Shaping a minibinder against a long-chain fatty acid–CoA ligase

Let's begin with an arginine. It stands on a helix of our target, the long-chain fatty acid–CoA ligase from a Clostridiaceae bacterium, and it offers a partner both a charged tip to pair with and a hydrocarbon stem to lean against.

Here is the target's sequence: MIITGRKKNVIVAKNGKNVFPEEIEFLLQQQPLIAEVVVSGVEGRDGDVLIQAEIFPDREAVDEDPELKGLPLTDERVKTKVEEQVREINRKLVAYKAVRSVVLRDEEFPKTTARKIKRQY

And here is our starting design, a minibinder of 66 residues: SLRGLSYEEIVDLAWDGYDYVKNYIDELEAQIEEETEEQRQFREYLTSIADANFDIATKYQNLINQ

Here is the predicted structure of the unmutated complex.
Amino acid sequence: MIITGRKKNVIVAKNGKNVFPEEIEFLLQQQPLIAEVVVSGVEGRDGDVLIQAEIFPDREAVDEDPELKGLPLTDERVKTKVEEQVREINRKLVAYKAVRSVVLRDEEFPKTTARKIKRQY
Amino acid sequence: SLRGLSYEEIVDLAWDGYDYVKNYIDELEAQIEEETEEQRQFREYLTSIADANFDIATKYQNLINQ
Repeated sequence: MIITGRKKNVIVAKNGKNVFPEEIEFLLQQQPLIAEVVVSGVEGRDGDVLIQAEIFPDREAVDEDPELKGLPLTDERVKTKVEEQVREINRKLVAYKAVRSVVLRDEEFPKTTARKIKRQY
Repeated sequence: SLRGLSYEEIVDLAWDGYDYVKNYIDELEAQIEEETEEQRQFREYLTSIADANFDIATKYQNLINQ
């Protein structure tokens, strides 16, 4: 079966430059607390585009941390530790590519039949 | 807490500080081919300031969201 007509997966930053979510997702996925991540552009309070990471945390990694063990994956304390890992990744990114919004979820992302994260454009 | 500022104003100021420092770091890195030890230490110092602003922005945004 031939697949044609793929949707673009690009964020246009405030400065007009392209940001490719998969670059940022690749870096974030290497972090211990992050099991799955989807990076997207969202509208901030003043209408600007912000780069958001929606993150499904790694249950095993959370439970290995004595401060987080047993907490719900969306607990504020889990979010703080995930944000620290996002901060570390931002050090590798130029300013306009930096992740500024973090949202946690407690379930895996929906998947396609091919086991790819299902994205909605 | 900063006297006379709303949480939203604190978040905005923190991102302004983050942007200022990160853009400066990016400009320096674009001009440096081989970084000296002194330049590395200064860049790491600037990075710590950017990190502090990120932490302030995310902390106060989380308080807004509660």

That arginine is the target's R87, and the binder's second helix meets it with D51, F54 and D55. The same binder helix also reaches target K79, E83, V86 and R91. The first helix mostly faces the target's loops, around R45 and from L93 to R100.

Every structure here is computed, and every verdict on binding comes from a prediction about the interface, not from a measurement. Each mutant is made from the best design so far, which we'll call the current lead, and is compared with it.

Mutant 1. We start with D51M and F54Y, and the result is a large predicted loss. In the lead, binder D51 forms a salt bridge with target R91, while F54 lies against target E83, V86 and R87. Methionine removes the charge, and tyrosine adds a hydroxyl that may be awkward to bury. The mutant has no reliable placement on the target, and either replacement could be responsible.

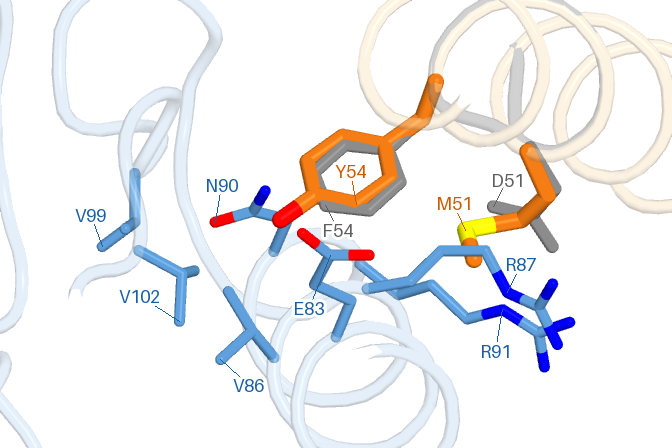
F54Y and D51M are laid onto the lead's pose near target E83, V86, R87 and R91, with old side chains gray, new ones orange and target residues blue. In every panel, a dashed line is a polar contact in that particular model; the text counts only contacts that most of the models share.

Mutant 2. On the first helix, E8S with W15D also gives a large predicted loss. Binder E8 rests against target R45, and W15 against target R100. Both new side chains are shorter and probably cover less of those arginines, though the model settles on no convincing complex in which to check.

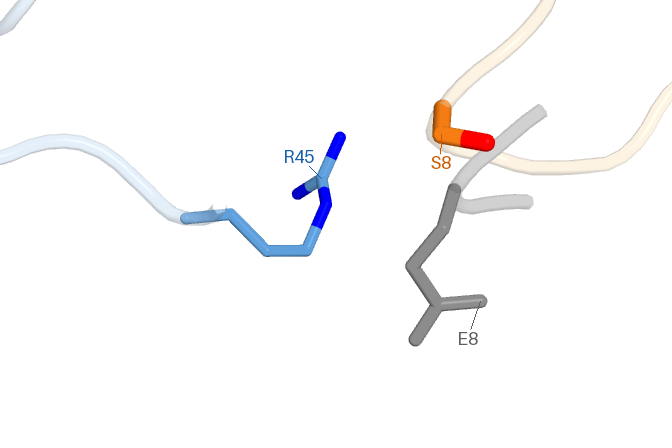
E8S is shown on the lead's pose beside target R45.

Mutant 3. K22E alone brings a large predicted loss. The binder's lysine donates hydrogen bonds to the backbone of target N90 and L93 and touches A95. Backbone carbonyls at the end of a helix welcome a positive group. Glutamate would tend to repel them, which may be why no dependable pose emerges.

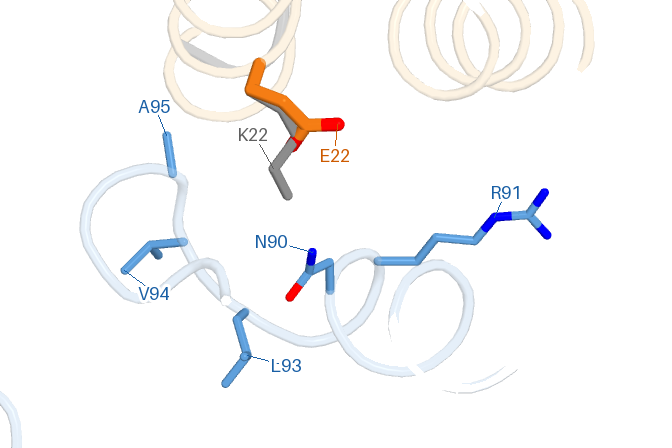
K22E appears with target N90, R91, L93, V94 and A95.

Mutant 4. Now take D51Q: the predicted loss is large. Glutamine is still polar, but it lacks the charge that pairs the binder's aspartate with target R91, close to R87. The binder's placement becomes uncertain, suggesting that polarity alone is not enough beside these arginines.

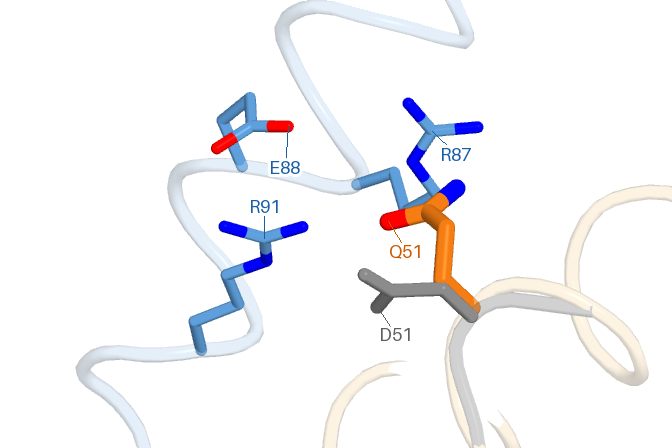
D51Q is overlaid on the lead's pose near target R87, E88 and R91.

Mutant 5. With Y18K we see a large predicted loss. The binder's tyrosine ring sits against target A98. Lysine gives up that broad surface and brings a positive charge near target R100. Either effect could matter, but we have no trustworthy pose to consult.

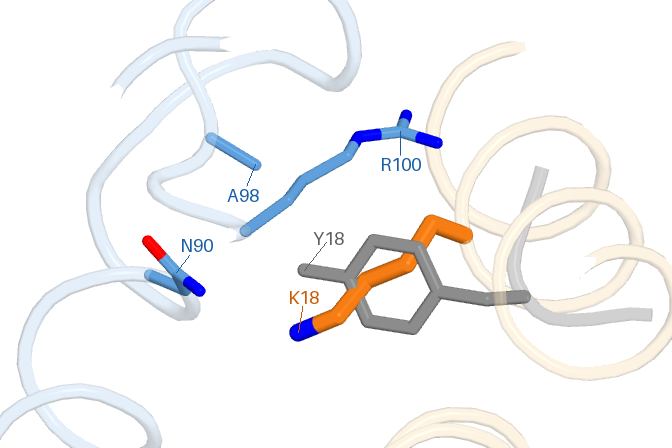
Y18K is placed on the lead's pose with target N90, A98 and R100.

Mutant 6. Combining K22M and F54L produces a large predicted loss. Methionine cannot make the lysine's hydrogen bonds to the target backbone, and leucine offers less surface than phenylalanine to target E83, V86 and R87. The complex is poorly defined, and we cannot divide the blame.

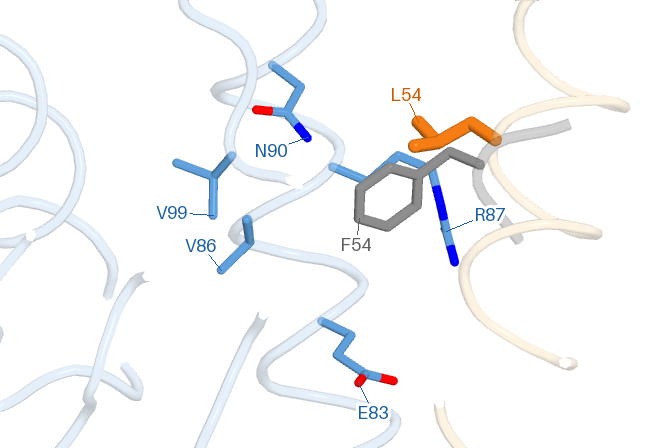
F54L is shown among target E83, V86, R87, N90 and V99.

Mutant 7. V11I comes with F54M, for a large predicted loss. Binder position 11 only grazes target R45, before and after. Methionine at 54 keeps target R87 but trades E83 and V86 for N90. The binder shifts, its D26 leaves target V94 and A95, and its D55 stops leaning on R87. My inference is that the ring helps seat the whole binder, although F54M is not tested alone.

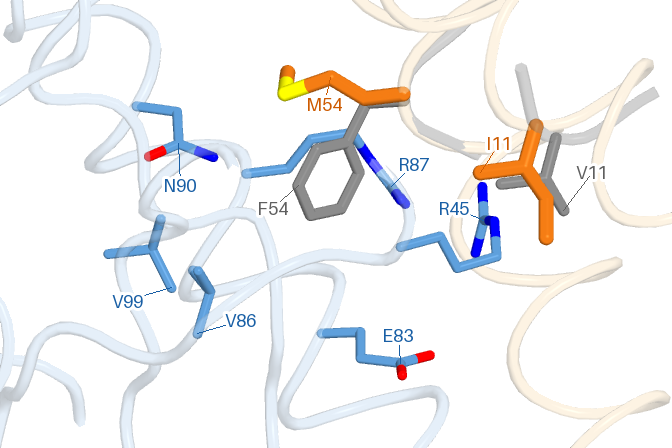
F54M and V11I appear with target R45, E83, V86, R87 and N90.

Mutant 8. The replacement D51S leads to a large predicted loss, with no secure pose. Serine is small where glutamine is long, yet both fare badly. Neither carries a negative charge, so the missing salt bridge to target R91 is the simplest shared explanation.

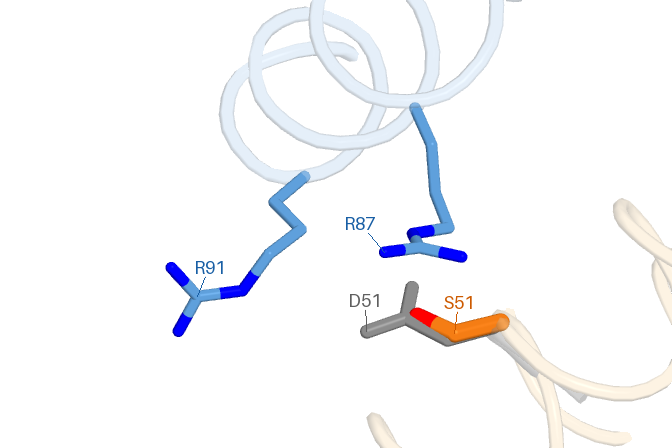
D51S is drawn beside target R87 and R91.

Mutant 9. For T58R, the prediction is a large loss. Binder T58 touches target E83, so you might expect an arginine to find a salt bridge there. Instead, the binder cannot be placed with confidence. Perhaps such a long, charged side chain has too little room.

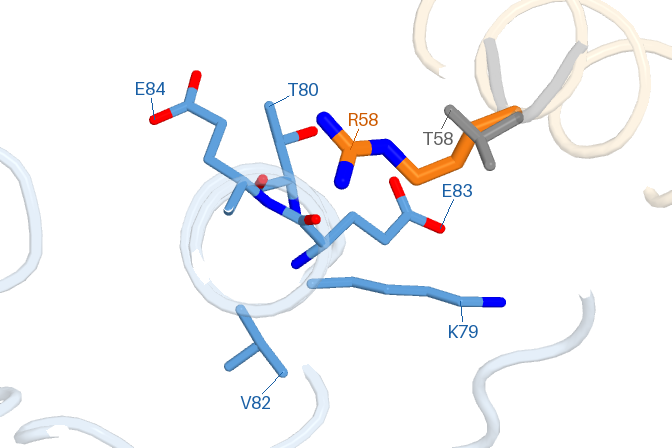
T58R is laid onto the lead's pose near target K79, E83 and E84.

Mutant 10. Y18A and Q61F together give a large predicted loss and no well-defined complex. Alanine removes the ring that meets target A98, while phenylalanine replaces a glutamine that only brushes target R45. Y18K makes the missing ring a reasonable suspect, but this pair does not isolate it.

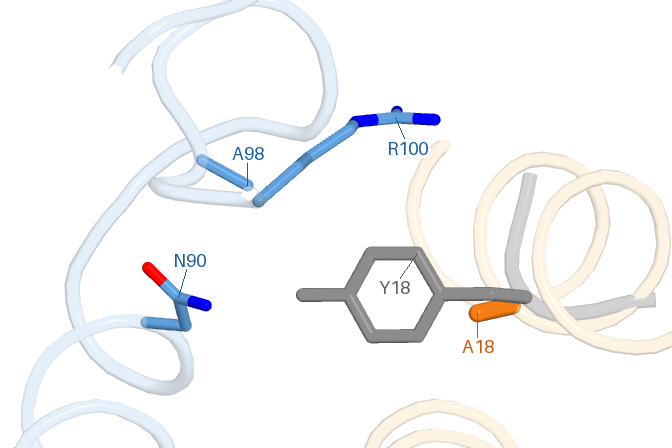
Y18A is shown on the lead's pose with target N90, A98 and R100.

Mutant 11. S48A yields a predicted gain and becomes the current lead. Neither serine nor alanine at this binder position keeps a steady contact with the target, so its contacts don't explain the result. Alanine favors helices more than serine does, and it may steady the stretch that presents binder D51 and F54. We carry A48 forward.

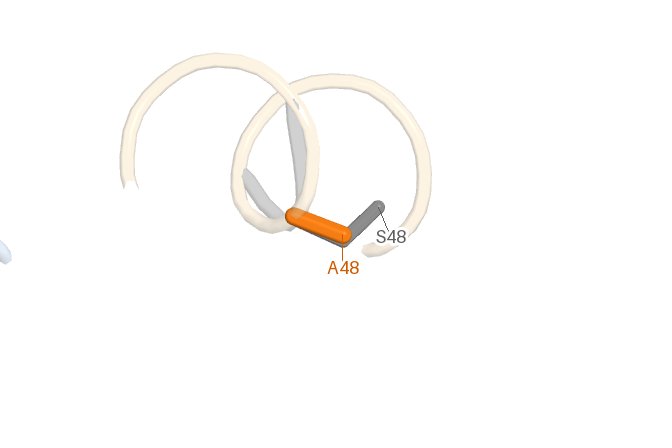
S48A is shown with no target residue near enough to draw.

Mutant 12. On that new background, Q61E causes a large predicted loss. In the current lead, binder Q61 makes a hydrogen bond to target R45, and glutamate turns it into a salt bridge. That sounds favorable, so the contacts leave the loss unexplained. Keep in mind that an added charge pair need not improve an interface.

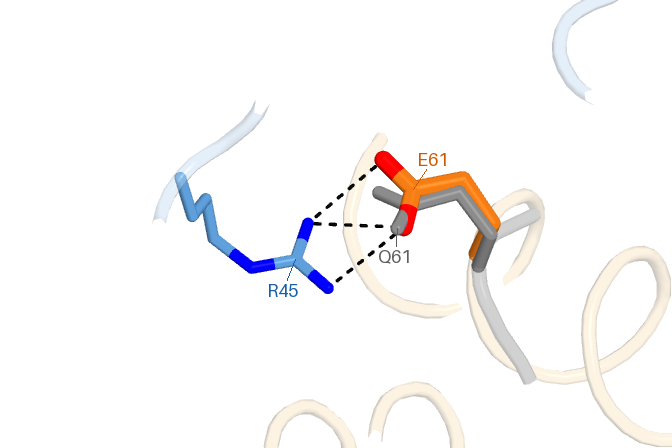
Q61E appears beside target R45.

Mutant 13. T47L with Q61Y earns a predicted gain, and both enter the lead. Leucine lies against target R91, as threonine did. Tyrosine gives up the hydrogen bond to target R45 and settles against target L50 and S101. Elsewhere, binder K22 adds a hydrogen bond to the backbone of target R91, and binder E44 and D51 gain salt bridges to R91 and R87, respectively. Binder T58 and N62 lose their packing against target E83 and K79. The larger side chains may seat the helix better, but neither can claim the credit alone.

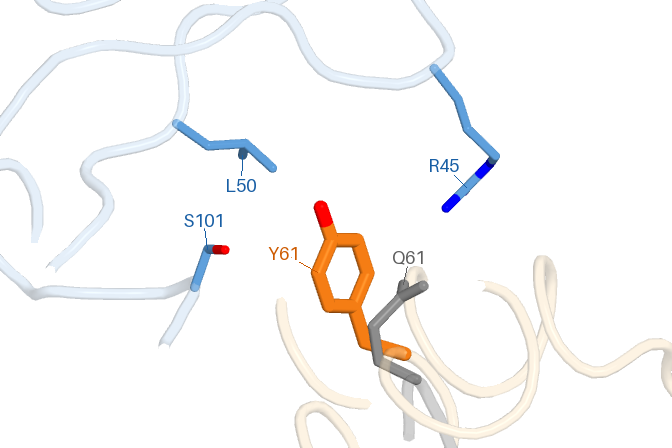
Q61Y is drawn with target R45, L50 and S101.

Mutant 14. Next come Y18F and E44D, and a large predicted loss. Phenylalanine still meets target A98, but the shorter acid at binder position 44 no longer reaches target R91. Binder K22 also loses its hydrogen bond to that arginine's backbone. Reach looks like the issue, though the missing tyrosine hydroxyl may contribute.

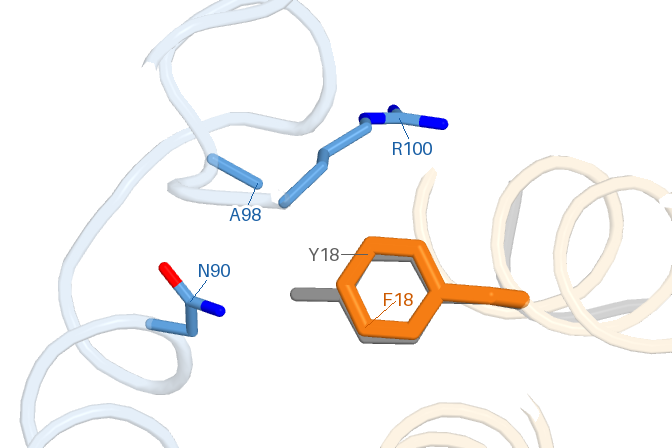
Y18F is shown near target N90, A98 and R100.

Mutant 15. A large predicted loss follows D12E. The binder's aspartate pairs with target R45 while sitting near the like-charged target D46. Glutamate loses the pairing and keeps the unfavorable neighbor. Farther away, binder K22 loses its bond to the target's R91 backbone and D51 its bridge to R87, although N62 regains its packing on target K79. Evidently the same charge on a longer arm is no substitute here.

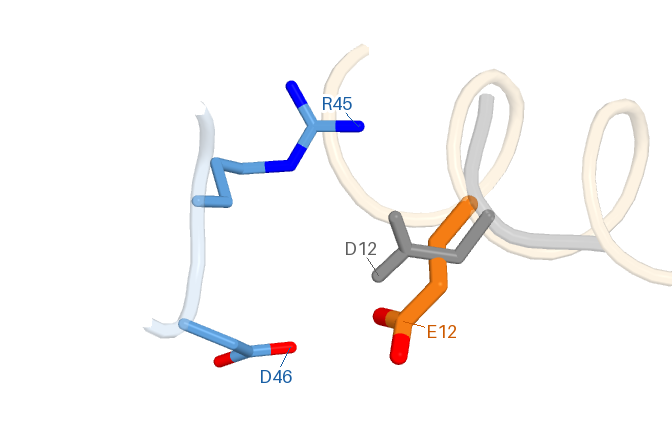
D12E appears with target R45 and D46.

Mutant 16. K22N plus F54V amounts to a large predicted loss, and the binder's position becomes unclear. Asparagine probably cannot reach the backbone of target N90, R91 and L93 as lysine does. Valine is much smaller than phenylalanine and less comfortable in a helix. Both explanations are plausible, and we cannot separate them.

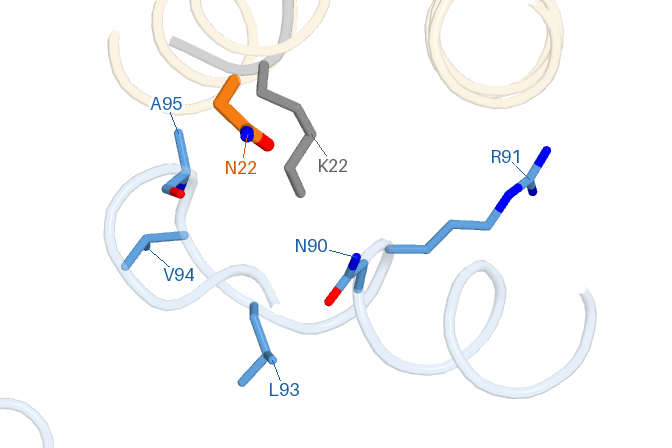
K22N is overlaid on the lead's pose beside target N90, R91, L93, V94 and A95.

Mutant 17. T58M delivers a predicted gain and is carried into the lead. By now the binder's threonine only skims target E83 and R100, whereas methionine rests against both and extends to S101 and V102. Binder Y61 gains a hydrogen bond to target S101, while K22 loses its touch on A95. A flexible, uncharged chain seems to fill space that threonine leaves open. Arginine fared differently here, though on an earlier background.

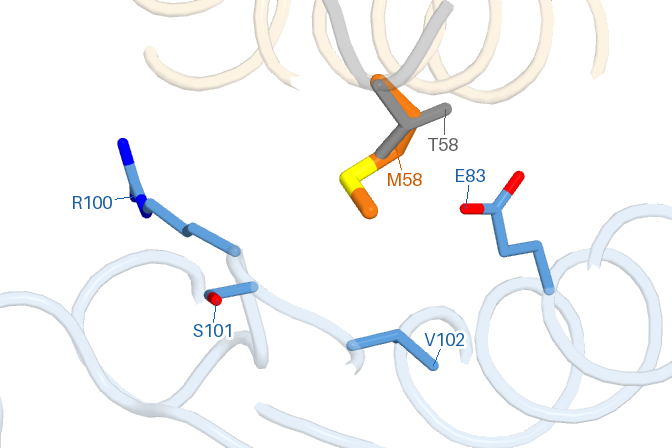
T58M is shown among target E83, R100, S101 and V102.

Mutant 18. At the same position, M58F results in a large predicted loss. Phenylalanine holds no steady contact with the target, and the binder moves. Its D51 loses the bridge to target R87, its F54 leaves E83, and its Y61 leaves target L50. I read this as a matter of shape: a rigid ring may not fit where methionine can bend.

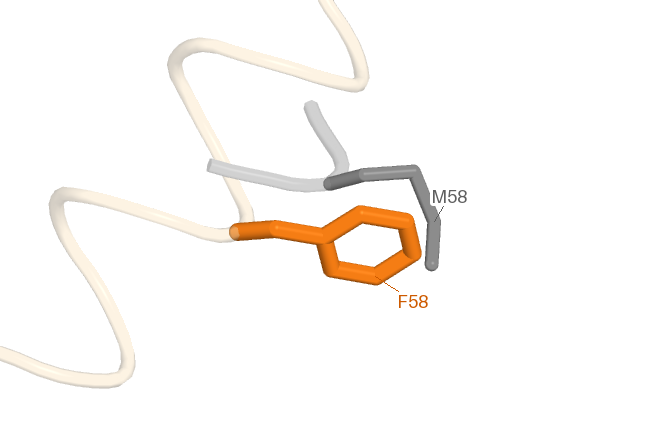
M58F is shown with the earlier binder laid onto the new pose and no target residue close enough to draw.

Mutant 19. D55E gives a predicted loss, milder than the others we have seen. Glutamate keeps the salt bridge to target R87 but no longer lies against that side chain, and neighboring binder F54 loses contact with target E83 and V86. The shorter acid may let the two helices sit closer together.

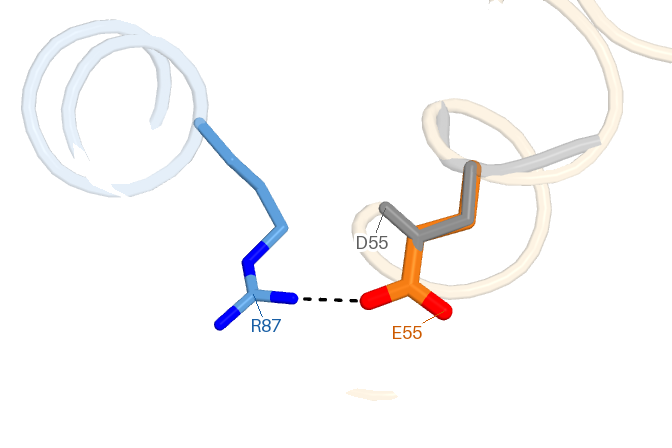
D55E is drawn beside target R87.

So the best design is mutant 17, which carries T47L, S48A, T58M and Q61Y. It shows a large predicted gain over the start, and its interface is modelled with confidence.

Here is its sequence: SLRGLSYEEIVDLAWDGYDYVKNYIDELEAQIEEETEEQRQFREYLLAIADANFDIAMKYYNLINQ

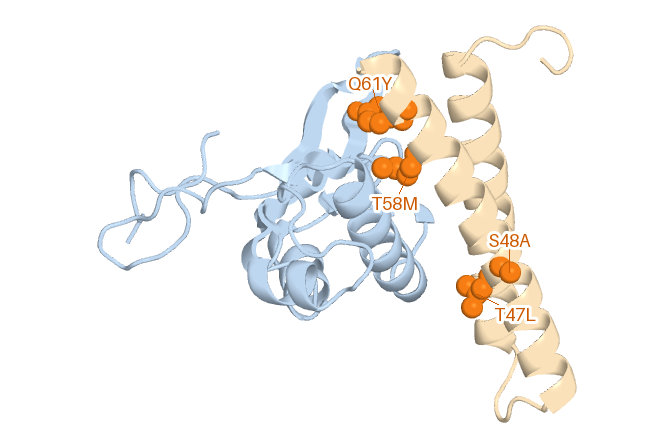
The whole final complex shows the target in pale blue and the binder in pale orange, with the side chains from T47L, S48A, T58M and Q61Y as orange spheres.

What, then, does this target want? First, the predictions favor acids of suitable length facing its arginines. Binder D51 pairs with target R87 and R91, D55 with R87, D12 with R45, and E44 with R91. Aspartate is preferred over glutamate at 12 and 55, while 44 appears to need the longer glutamate. Binder D19 pairs with target R100, though no mutant tests it.

Second, they favor lysine at binder position 22, donating hydrogen bonds to the target backbone at N90, R91 and L93.

Third, they favor well-fitted packing: binder F54 against target E83, V86 and R87, Y18 against A98, W15 against R100, and a flexible M58 reaching S101 and V102. The evidence for F54 and W15 comes only from paired replacements. Binder L47 against target R91 and Y61 against target L50 and S101 are likewise favored as a pair, and alanine is favored at binder position 48 without any steady contact.

Finally, the predictions argue against neutralizing binder position 51, reversing the charge at 22, putting lysine at 18 or glutamate at 61, and placing arginine or phenylalanine at 58. Be wary even of swapping one acid for the other, since on this surface a single methylene group can be enough for a predicted loss.